# Which side chains suit the basic strand-and-loop site of a Thalassotalea DUF2845 protein?

Target, a DUF2845 domain-containing protein from Thalassotalea (possibly one domain of it): MKLHAKYALLTAMLSVSSLTMISVAEAAQIKAVRCSGGIAKLKMDKFEVIDRCGTPLDREVISALDERKVERMVYRFSTSESEPLTIFTFEEGKLTLIEKNP

Starting binder, a 94-residue helical minibinder: MSMREQLVAKLQALLEALDAADERLEARGLTDRDKDMMTVLAGELILAAQNPGVSRAVMQNKVAQIRASLRKFLKKHPNDRIEELIDDIHRHIN

Predicted starting complex, target first:
């Protein structure tokens, strides 16, 4: 009885560790996307992304306090409204994050 | 771990290997469109695997496209790790 309870506690702790590992793995991510004029990928210069992907639907500068720019651009690459939006985040003019958002 | 969750984990490992290959190409002043296409297709397959509405047949077709890009890439840049990962993904879905 008491020995089985000790094993149950150890199993529960290992299960929590497994969940943490799964969460970290799922955070990595889209590194390149297909645009109408080519492929956009991480580390690419902002102007090259615009050249390949065209004018974004929306654009926002988030942080420019210390001359470091963070900018987001929103795209829809599909004629289907059910397809997720693509969000590019640029830091100092380089693509650092690609997200899909419905 | 489900079949789809295992597939996602394998695709994340593939993306890491593709990133390492890209770094080596960049160090030599080179880029490769077939590597970039594999990166795009792997990301698309992750999203497909996480969507229960996407059939196994659609995912199998995406893997076939990844393998076509692999063959073109390997002719130019041999890479055992990427080849092993994609072979494993192919076995996993078939």
């Amino acid at each position: 009885m008491k020995l089985h309870a000790k094993y149950a506690l150890l199993t529960a702790m290992l299960s929590v560790s497994s969940l943490t590992m799964i969460s970290v793995a799922e955070a990595a991510q889209i590194k390149a996307v297909r645009c109408s004029g080519g492929i956009a990928k991480l580390k690419m210069d902002k102007f090259e992304v615009i050249d390949r992907c065209g004018t974004p639907l929306d654009r926002e500068v988030i942080s420019a306090l210390d001359e470091r720019k963070v900018e987001r651009m929103v795209y829809r690459f599909s004629t289907s409204e059910s397809e997720p939006l693509t969000i590019f985040t640029f830091e100092e003019g380089k693509l650092t994050l690609i997200e899909k958002n419905p | 771990m489900s079949m789809r969750e295992q597939l996602v984990a394998k695709l994340q490992a593939l993306l890491e290997a593709l990133d390492a290959a890209d770094e080596r190409l960049e160090a030599r002043g080179l880029t490769d469109r077939d590597k970039d296409m594999m990166t795009v297709l792997a990301g698309e397959l992750i999203l497909a695997a996480q969507n229960p509405g996407v059939s196994r047949a659609v995912m199998q077709n995406k893997v076939a496209q990844i393998r076509a890009s692999l063959r073109k890439f390997l002719k130019k840049h041999p890479n055992d790790r990427i080849e092993e990962l994609i072979d494993d993904i192919h076995r996993h879905i078939n």

Nothing here is measured: the structures are modelled, and binding is judged in silico by how a model rates each interface.

The target site combines strand residues Ala32, Val33, Arg34, Ile39 and Lys41 with the neighbouring loop residue Lys31. It is greasy in the middle and positively charged around it. The binder covers it with helices 1 and 2. On helix 1, binder Asp22 forms a salt bridge with target Lys41. On helix 2, Asp36 pairs with the same lysine and also packs against Ile39, Glu44 pairs with Arg34, Met37 sits on Ile39, Thr39 lies against Lys31 and Ala32, and Val40 fills in over Ala32, Val33 and Ile39. Binder Lys35 is close to Lys41, a like-charge pairing that should be unfavourable.

Each mutant below starts from the reference, meaning the best design so far. Its mutations are kept only if it beats that reference.

## Mutant 1

This mutant carries Gln12→Val, Ala20→Lys, Val40→Ala and Leu47→Gln. It is much less likely to bind, by the model, and the reference stays. In the reference, Val40 covers target Ala32, Val33 and Ile39, while Leu47 only grazes Ile30 and Lys100; Gln12 and Ala20 have no steady contact. The mutant's binding mode isn't predicted with confidence, so its new contacts are unknown. Less greasy surface at 40 and 47 may contribute, but four changes came together.

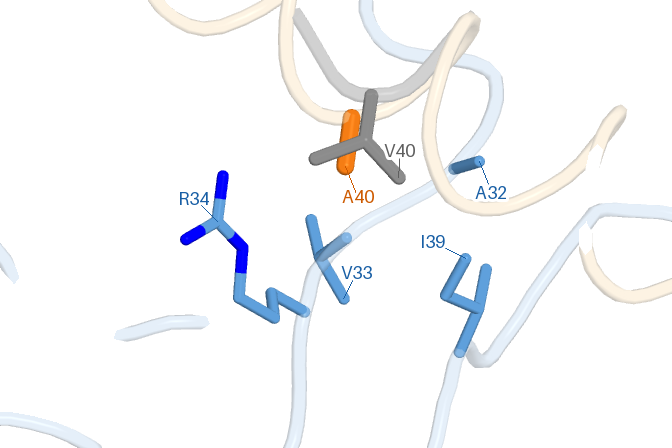
Val40→Ala on the binder, with the mutant laid onto the earlier pose, near target Ala32, Val33, Arg34 and Ile39 (old side chain gray, new one orange, target residues blue). Each close-up shows one of several predicted models, with close polar atoms joined by dashes; the text follows the consensus of the predictions, so the two can differ.

## Mutant 2

Here the mutations are Leu15→Ala, Asp19→Glu, Met37→Gln and Leu47→Val. Predicted affinity decreases, so the reference is unchanged. Met37 is the main contact involved, resting on target Ile39; Leu15 and Asp19 lightly touch Lys31, and Leu47 brushes Ile30 and Lys100. No reliable placement comes out for the mutant. One likely factor is that polar glutamine suits Ile39 less well than methionine does.

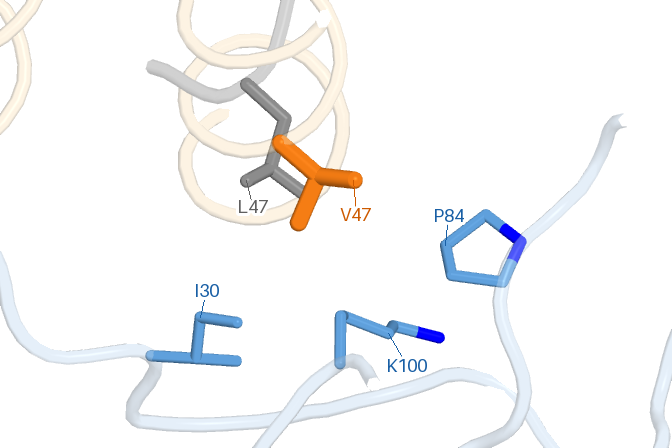
Leu47→Val on the binder, with target Ile30, Pro84 and Lys100.

## Mutant 3

The mutations are Glu23→Gln, Glu26→Asp and Asp36→Gln. The model gives a large predicted loss, and none is carried forward. Asp36 is the residue with most at stake: it pairs with target Lys41 and packs on Ile39. Glu26 only skims Lys43, and Glu23 has no steady contact. Glutamine is neutral, so it can't keep the salt bridge to Lys41, which probably hurts. The mutant's own contacts can't be read with any certainty.

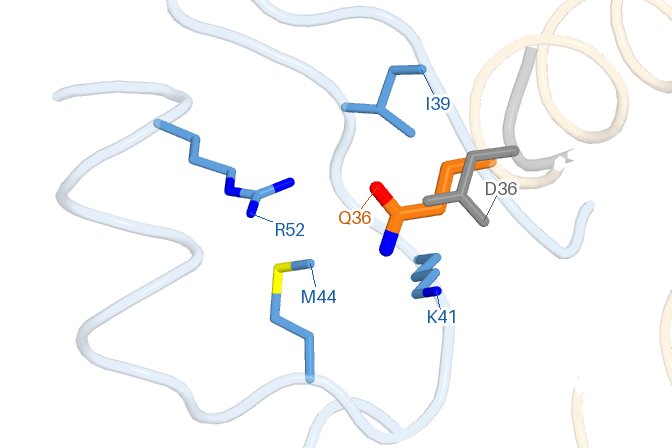
Asp36→Gln on the binder, with the mutant laid onto the earlier pose, near target Ile39, Lys41, Met44 and Arg52.

## Mutant 4

This one combines Asp22→Asn, Met37→Arg, Glu44→Leu and Leu47→Arg. It is predicted to bind far worse than the reference, which stays in place. Asp22 and Glu44 hold salt bridges to target Lys41 and Arg34, Met37 packs on Ile39, and Leu47 lies near Ile30 and Lys100. The mutant removes two negative charges and adds two positive ones facing an already positive site, so repulsion is a reasonable inference. The model doesn't settle on a pose that would show it.

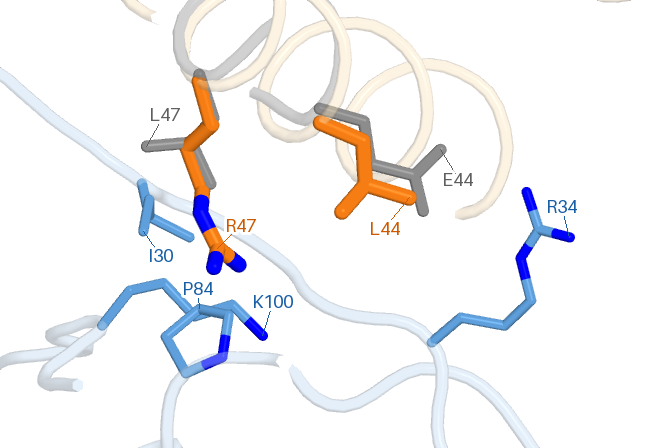
Leu47→Arg and Glu44→Leu on the binder, with the mutant laid onto the earlier pose, near target Ile30, Arg34, Pro84 and Lys100.

## Mutant 5

Leu15→Pro, Asp19→Met and Leu41→Phe are introduced together. Predicted affinity is lower, and the reference holds. All three positions touch the target only lightly: Leu15 at Gln29 and Lys31, Asp19 at Lys31, Leu41 at Arg34. The larger problem may be the fold, since proline is poorly tolerated inside a helix and position 15 is in helix 1. The predicted complex is too uncertain to test that.

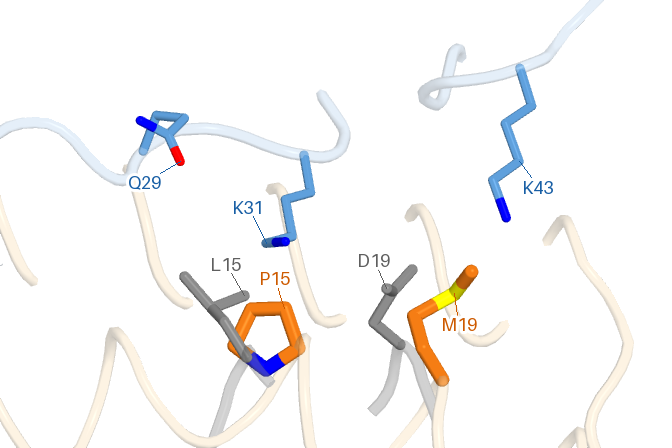
Asp19→Met and Leu15→Pro on the binder, with the mutant laid onto the earlier pose, near target Gln29, Lys31 and Lys43.

## Mutant 6

The pair here is Leu15→Pro and Thr39→Arg. By the model, this mutant is much less likely to bind; the reference remains. Thr39 is a small residue packed against target Lys31 and Ala32, and Leu15 grazes Gln29 and Lys31. Arginine is bulky and shares its charge with Lys31, so it looks ill-suited to this spot. The proline is a second suspect, and with no dependable pose the two can't be separated.

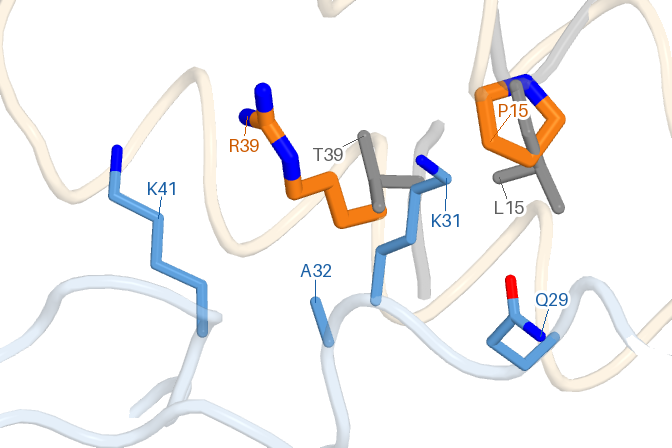
Thr39→Arg and Leu15→Pro on the binder, with the mutant laid onto the earlier pose, near target Gln29, Lys31, Ala32 and Lys41.

## Mutant 7

The mutations are Leu15→Thr, Asp19→Glu and Asp36→Trp. A large predicted loss follows, and the reference is kept. Asp36 again gives up its salt bridge to target Lys41. Tryptophan could in principle cover Ile39, but it has no negative charge for the lysine, a plausible reason for the drop. Leu15 and Asp19 make only slight contact with the target beforehand, and the mutant's interface is not resolved.

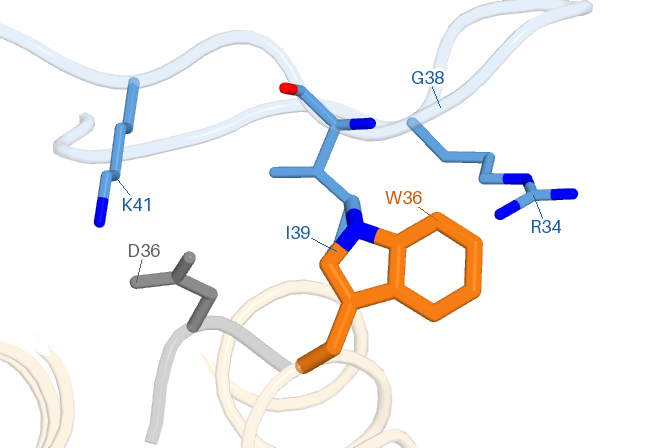
Asp36→Trp on the binder, with target Arg34, Gly38, Ile39 and Lys41.

## Mutant 8

This mutant has Gln12→Ala on helix 1 and Ile66→Met on helix 3. It is more likely to bind, by the model, and becomes the new reference with both mutations. Neither position has a steady target contact before or after, so direct contacts don't explain the gain. What does change is the pose, which shifts. In it, binder Leu15 packs on target Lys31, and Asp19 forms a salt bridge with that lysine.

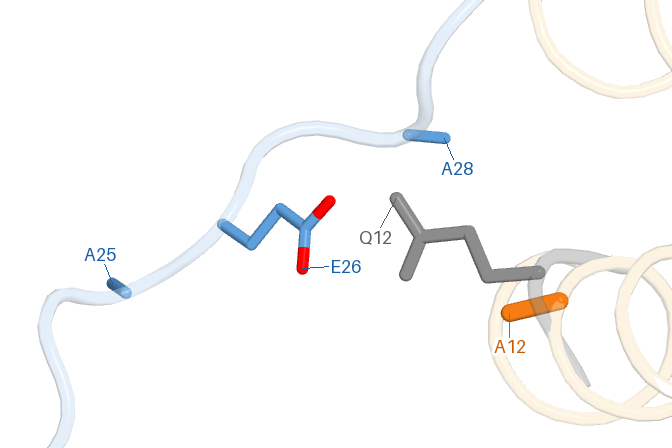
Gln12→Ala on the binder, with target Ala25, Glu26 and Ala28.

## Mutant 9

Added to the new reference are Leu15→Glu, Ala20→Lys and Val40→Ala. The mutant is predicted to bind far worse, so none of them stays. Leu15 packs on target Lys31, Val40 covers Ala32, Val33 and Ile39, and Ala20 touches nothing steadily. Glutamate should suit a lysine, so the smaller greasy surface at 40 is one possible cause. The added lysine at 20 is another, and the mutant's pose is too doubtful to decide.

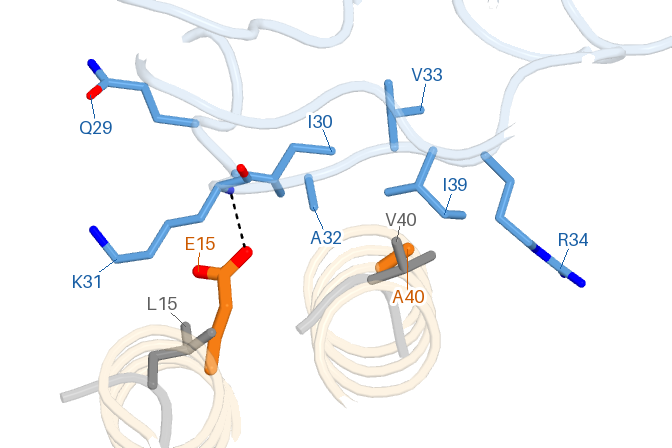
Val40→Ala and Leu15→Glu on the binder, with target Gln29, Ile30, Lys31, Ala32, Val33, Arg34 and Ile39.

## Mutant 10

The changes are Asp19→Trp, Asp22→Gln and Arg33→Trp. Predicted affinity falls, and the reference stands. This time the interface is clearly modelled. Trp19 packs on target Lys31, Lys41, Leu42 and Lys43, Gln22 rests on Lys41, and Trp33 covers Ile39, which Arg33 barely reached. Binder Glu16, Glu23 and Glu26 gain salt bridges with Lys31, Lys43 and Lys41. Against that, Asp19 and Asp22 lose theirs, and Thr39 leaves Lys31. Perhaps the extra contact doesn't repay those losses, but the contact list alone doesn't settle it.

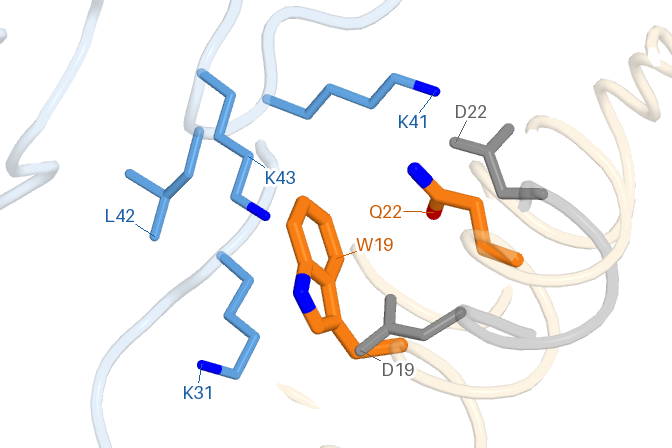
Asp19→Trp and Asp22→Gln on the binder, with target Lys31, Lys41, Leu42 and Lys43.

## Mutant 11

Only Leu15→Glu and Val40→Ala are made here. The predicted loss is large, and the reference doesn't change. This is mutant 9 without the lysine at 20, so that lysine isn't needed for the poor result. Leu15 gives up its packing on target Lys31, and Val40 its cover over Ala32, Val33 and Ile39. The model offers no trustworthy pose, and which of the two mutations matters more remains open.

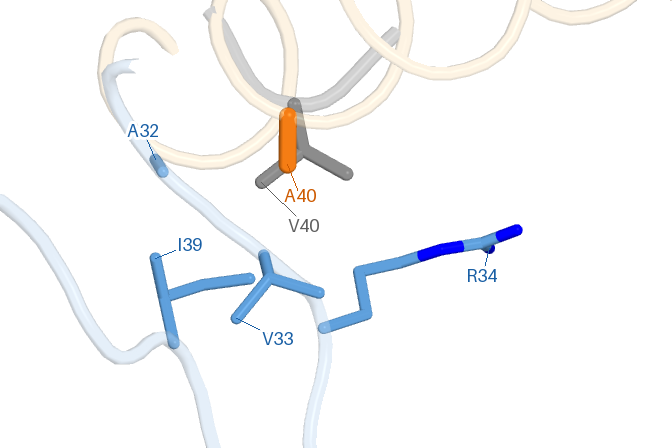
Val40→Ala on the binder, with target Ala32, Val33, Arg34 and Ile39.

## Mutant 12

Leu15→Glu returns, now with Arg33→Tyr and Leu70→Asn. Predicted affinity increases, and all three mutations enter the reference. Glu15 still packs on target Lys31, now with an opposite charge beside it. Tyr33 packs on Ile39, where Arg33 made only marginal contact; an aromatic ring is a sensible partner for isoleucine. Position 70, on helix 3, has no steady contact either way. The gain belongs to the trio, since no mutant separates them.

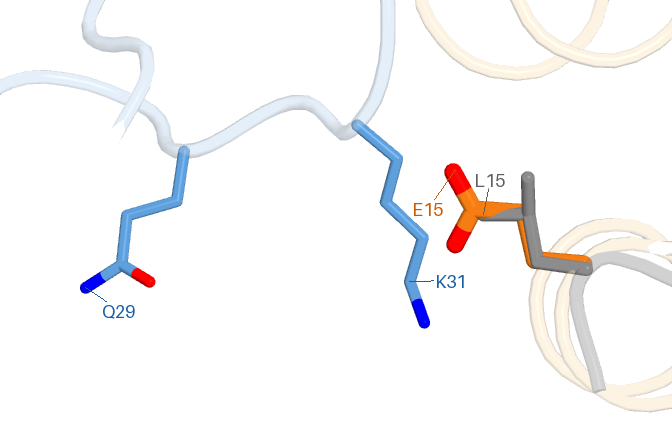
Leu15→Glu on the binder, with target Gln29 and Lys31.

## Mutant 13

This mutant brings Leu47→Met, Lys62→Tyr and Ile86→Val. Predicted affinity is essentially level with the reference, so the mutations are not kept. Leu47 packs on target Ile30 and Lys100; Met47 holds both and adds Ala28. Positions 62 and 86 have no steady contact before or after. Methionine and leucine are both greasy and similar in size, which fits the flat result.

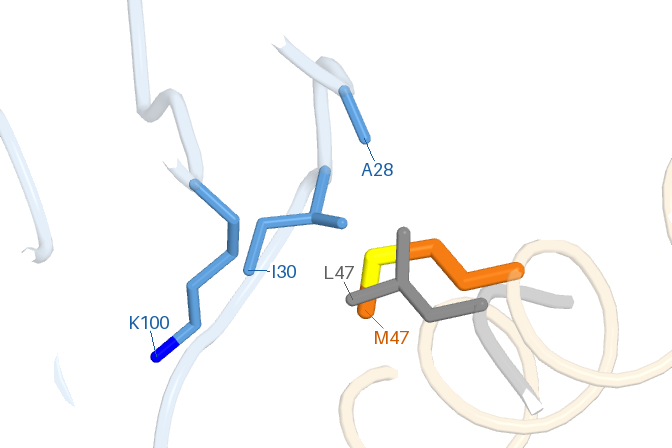
Leu47→Met on the binder, with target Ala28, Ile30 and Lys100.

## Mutant 14

Four mutations go in: Asp36→Glu, Gly43→Leu, Leu47→Gln and Gln65→Met. The mutant is far less likely to bind, by the model, and the reference survives. Asp36 pairs with target Lys41 and packs on Ile39, Leu47 packs on Ile30 and Lys100, and Gly43 and Gln65 lightly touch Ile30 and Arg34. Glutamate keeps the charge at 36, so charge loss can't be the reason there. Polar glutamine near Ile30 may be a poor trade, though the unsettled pose leaves this unproven.

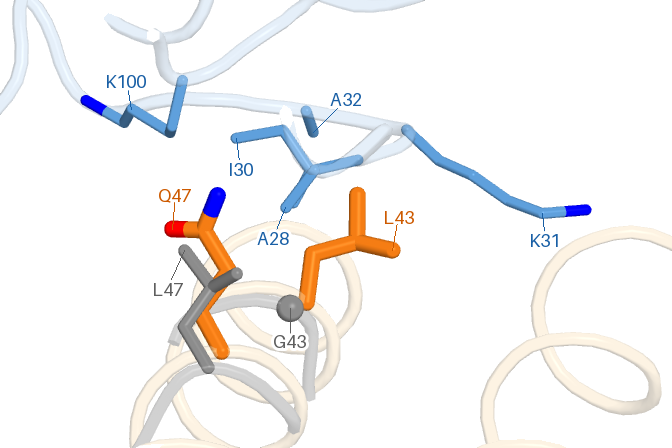
Leu47→Gln and Gly43→Leu on the binder, with the mutant laid onto the earlier pose, near target Ala28, Ile30, Lys31, Ala32 and Lys100.

## Mutant 15

The set is Asp22→Glu, Tyr33→Leu, Asp36→Val and Gly43→Met. Predicted affinity is much lower, and nothing is carried forward. Asp22 and Asp36 both pair with target Lys41, Tyr33 packs on Ile39, and Gly43 just reaches Ile30. Glutamate preserves the charge at 22, but valine removes it at 36, which probably weakens the hold on Lys41. The mutant's contacts can't be assigned reliably.

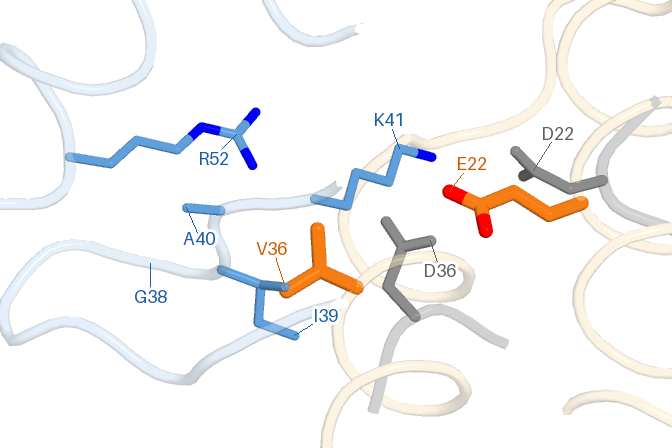
Asp36→Val and Asp22→Glu on the binder, with the mutant laid onto the earlier pose, near target Gly38, Ile39, Ala40, Lys41 and Arg52.

## Mutant 16

Glu15→Gly, Asp22→Asn, Met37→Phe and Leu47→Tyr are combined. The model sees no real difference in binding, and the reference stays. The pose shifts and contacts are redistributed. Gly15 hardly meets target Lys31, Asn22 swaps the salt bridge with Lys41 for a hydrogen bond, and Phe37 has looser contact with Arg34 and Ile39 than Met37. Tyr47 leaves Ile30 for Pro84 while keeping Lys100, and binder Ile46 gains Ala28. Gains and losses may roughly cancel.

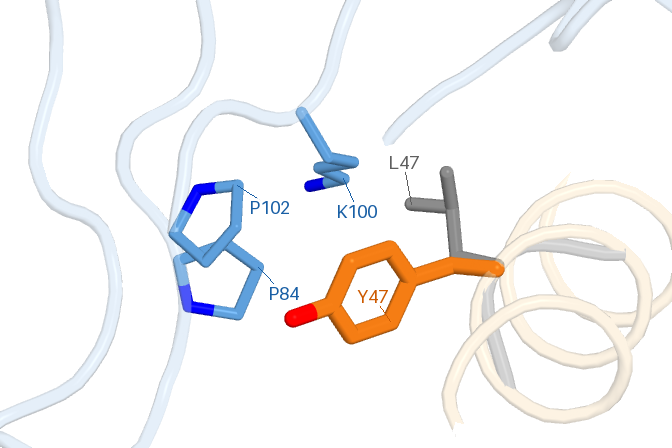
Leu47→Tyr on the binder, with the old binder laid onto the new pose, near target Pro84, Lys100 and Pro102.

## Mutant 17

The mutations are Glu15→Phe, Asp19→Leu, Thr39→Ala and Leu47→Ala. The predicted loss is large, and the reference is retained. Glu15 and Asp19 both pack on target Lys31, with Asp19 also forming a salt bridge; Thr39 covers Lys31 and Ala32, and Leu47 covers Ile30 and Lys100. Losing both acids beside Lys31 is a likely contributor, alongside the trimmed side chains at 39 and 47. No firm pose shows what replaces them.

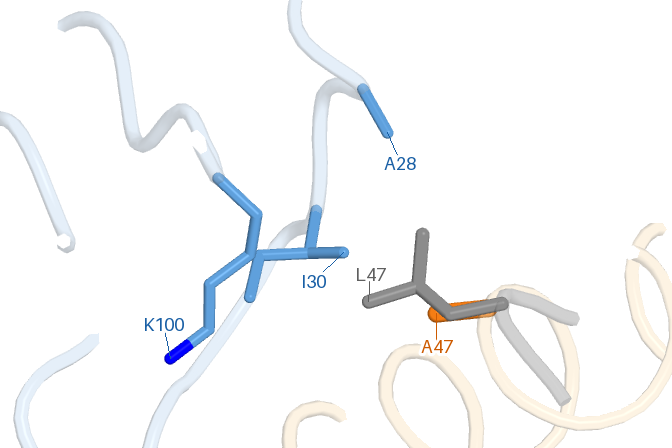
Leu47→Ala on the binder, with the mutant laid onto the earlier pose, near target Ala28, Ile30 and Lys100.

## Mutant 18

Here Val40→Ala appears again, with Gln50→Met, Gln65→Glu and Asp80→Pro. The mutant is predicted to bind better, and all four mutations join the reference. Ala40 still packs on target Ala32 and Val33 but lets go of Ile39. Glu65 forms a salt bridge with Arg34, which Gln65 barely touched, and this opposite charge is the clearest candidate for the gain. Two like-charge approaches also appear, binder Glu16 near Glu26 and Lys62 near Arg34. Positions 50 and 80 have no steady contact, and the four effects aren't isolated.

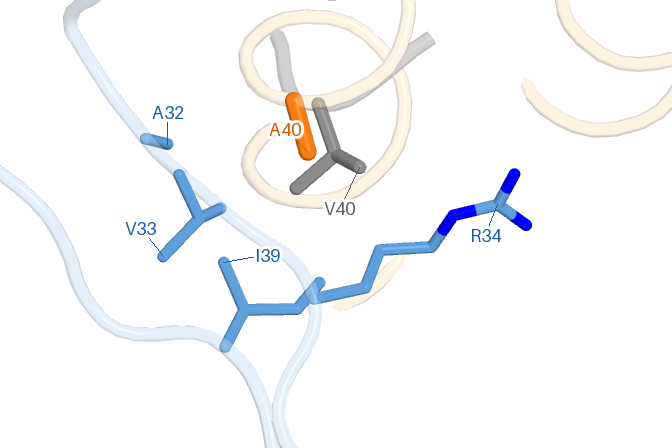
Val40→Ala on the binder, with target Ala32, Val33, Arg34 and Ile39.

## Mutant 19

Two helix 1 mutations, Ala12→Arg and Asp22→Glu, are made. Predicted affinity drops sharply, and the reference is unchanged. Yet the contacts look healthy: Arg12 packs on target Ala27 and Ala28, where Ala12 packs on Ala28 alone, and Glu22 keeps the salt bridge with Lys41. Even the like-charge approach of binder Glu16 to target Glu26 disappears. The listed contacts don't explain this loss.

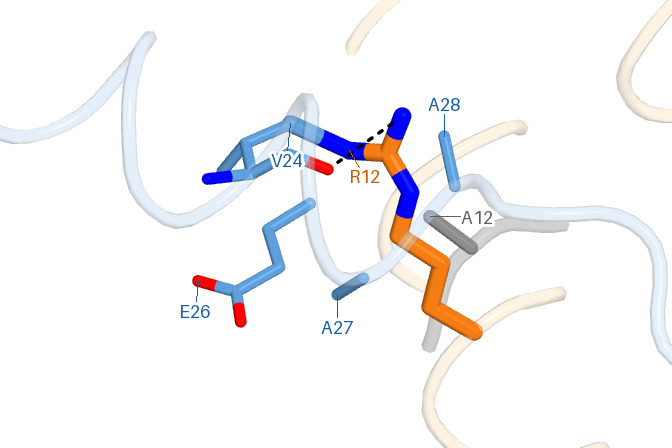
Ala12→Arg on the binder, with target Val24, Glu26, Ala27 and Ala28.

## The final design

The best design overall is mutant 18, much more likely to bind than the starting design, by the model. It carries Gln12→Ala, Leu15→Glu, Arg33→Tyr, Val40→Ala, Gln50→Met, Gln65→Glu, Ile66→Met, Leu70→Asn and Asp80→Pro.

Final binder: MSMREQLVAKLAALEEALDAADERLEARGLTDYDKDMMTALAGELILAAMNPGVSRAVMQNKVAEMRASNRKFLKKHPNPRIEELIDDIHRHIN

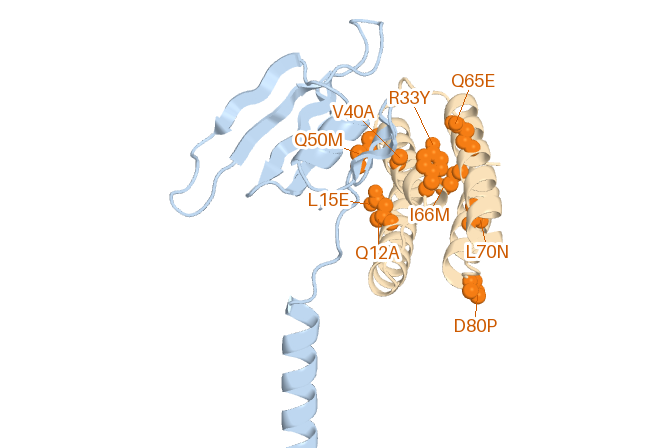
The whole final complex, with the target pale blue, the binder pale orange and the side chains that differ from the start as orange spheres.

## What this target wants from a binder

The predictions favour acidic side chains facing the target's basic residues. In the final model, binder Asp19 pairs with Lys31, Asp22 and Asp36 with Lys41, and Glu44 and Glu65 with Arg34, while Glu15 packs on Lys31 and hydrogen-bonds to the backbone of Gln29. Asp36 looks the least replaceable: Gln, Trp, Glu and Val all appear only in mutants with large predicted losses, though always alongside other mutations. Asp22 is less clear, since Asn appears in one much worse mutant and one that holds level.

Between the charges, the site favours greasy contact. Position 47 wants a sizeable nonpolar or aromatic side chain: Leu, Met and Tyr all sit in designs of similar standing, whereas mutants with Gln, Arg, Val or Ala there do worse. Met37 serves well near Ile39, and Phe appears in a mutant that breaks even, while those with Gln or Arg lose. Tyr33 also covers Ile39 and belongs to a predicted gain; Trp and Leu appear there only in losing mutants.

Small residues have their place too. Thr39 fits against Lys31 and Ala32, and both mutants that change it lose. Ala40 depends on its surroundings, failing in three mutants and succeeding in a fourth with different partners. Ala12 is part of the final design, while Val and Arg at that position come with large losses.

The things to avoid are added positive charge facing Lys31, Lys41, Arg34 or Lys100, neutral replacements for several acids at once, and proline within helix 1. Because nearly every mutant combines mutations, these are leanings of the model, and single mutations would be the natural way to test them.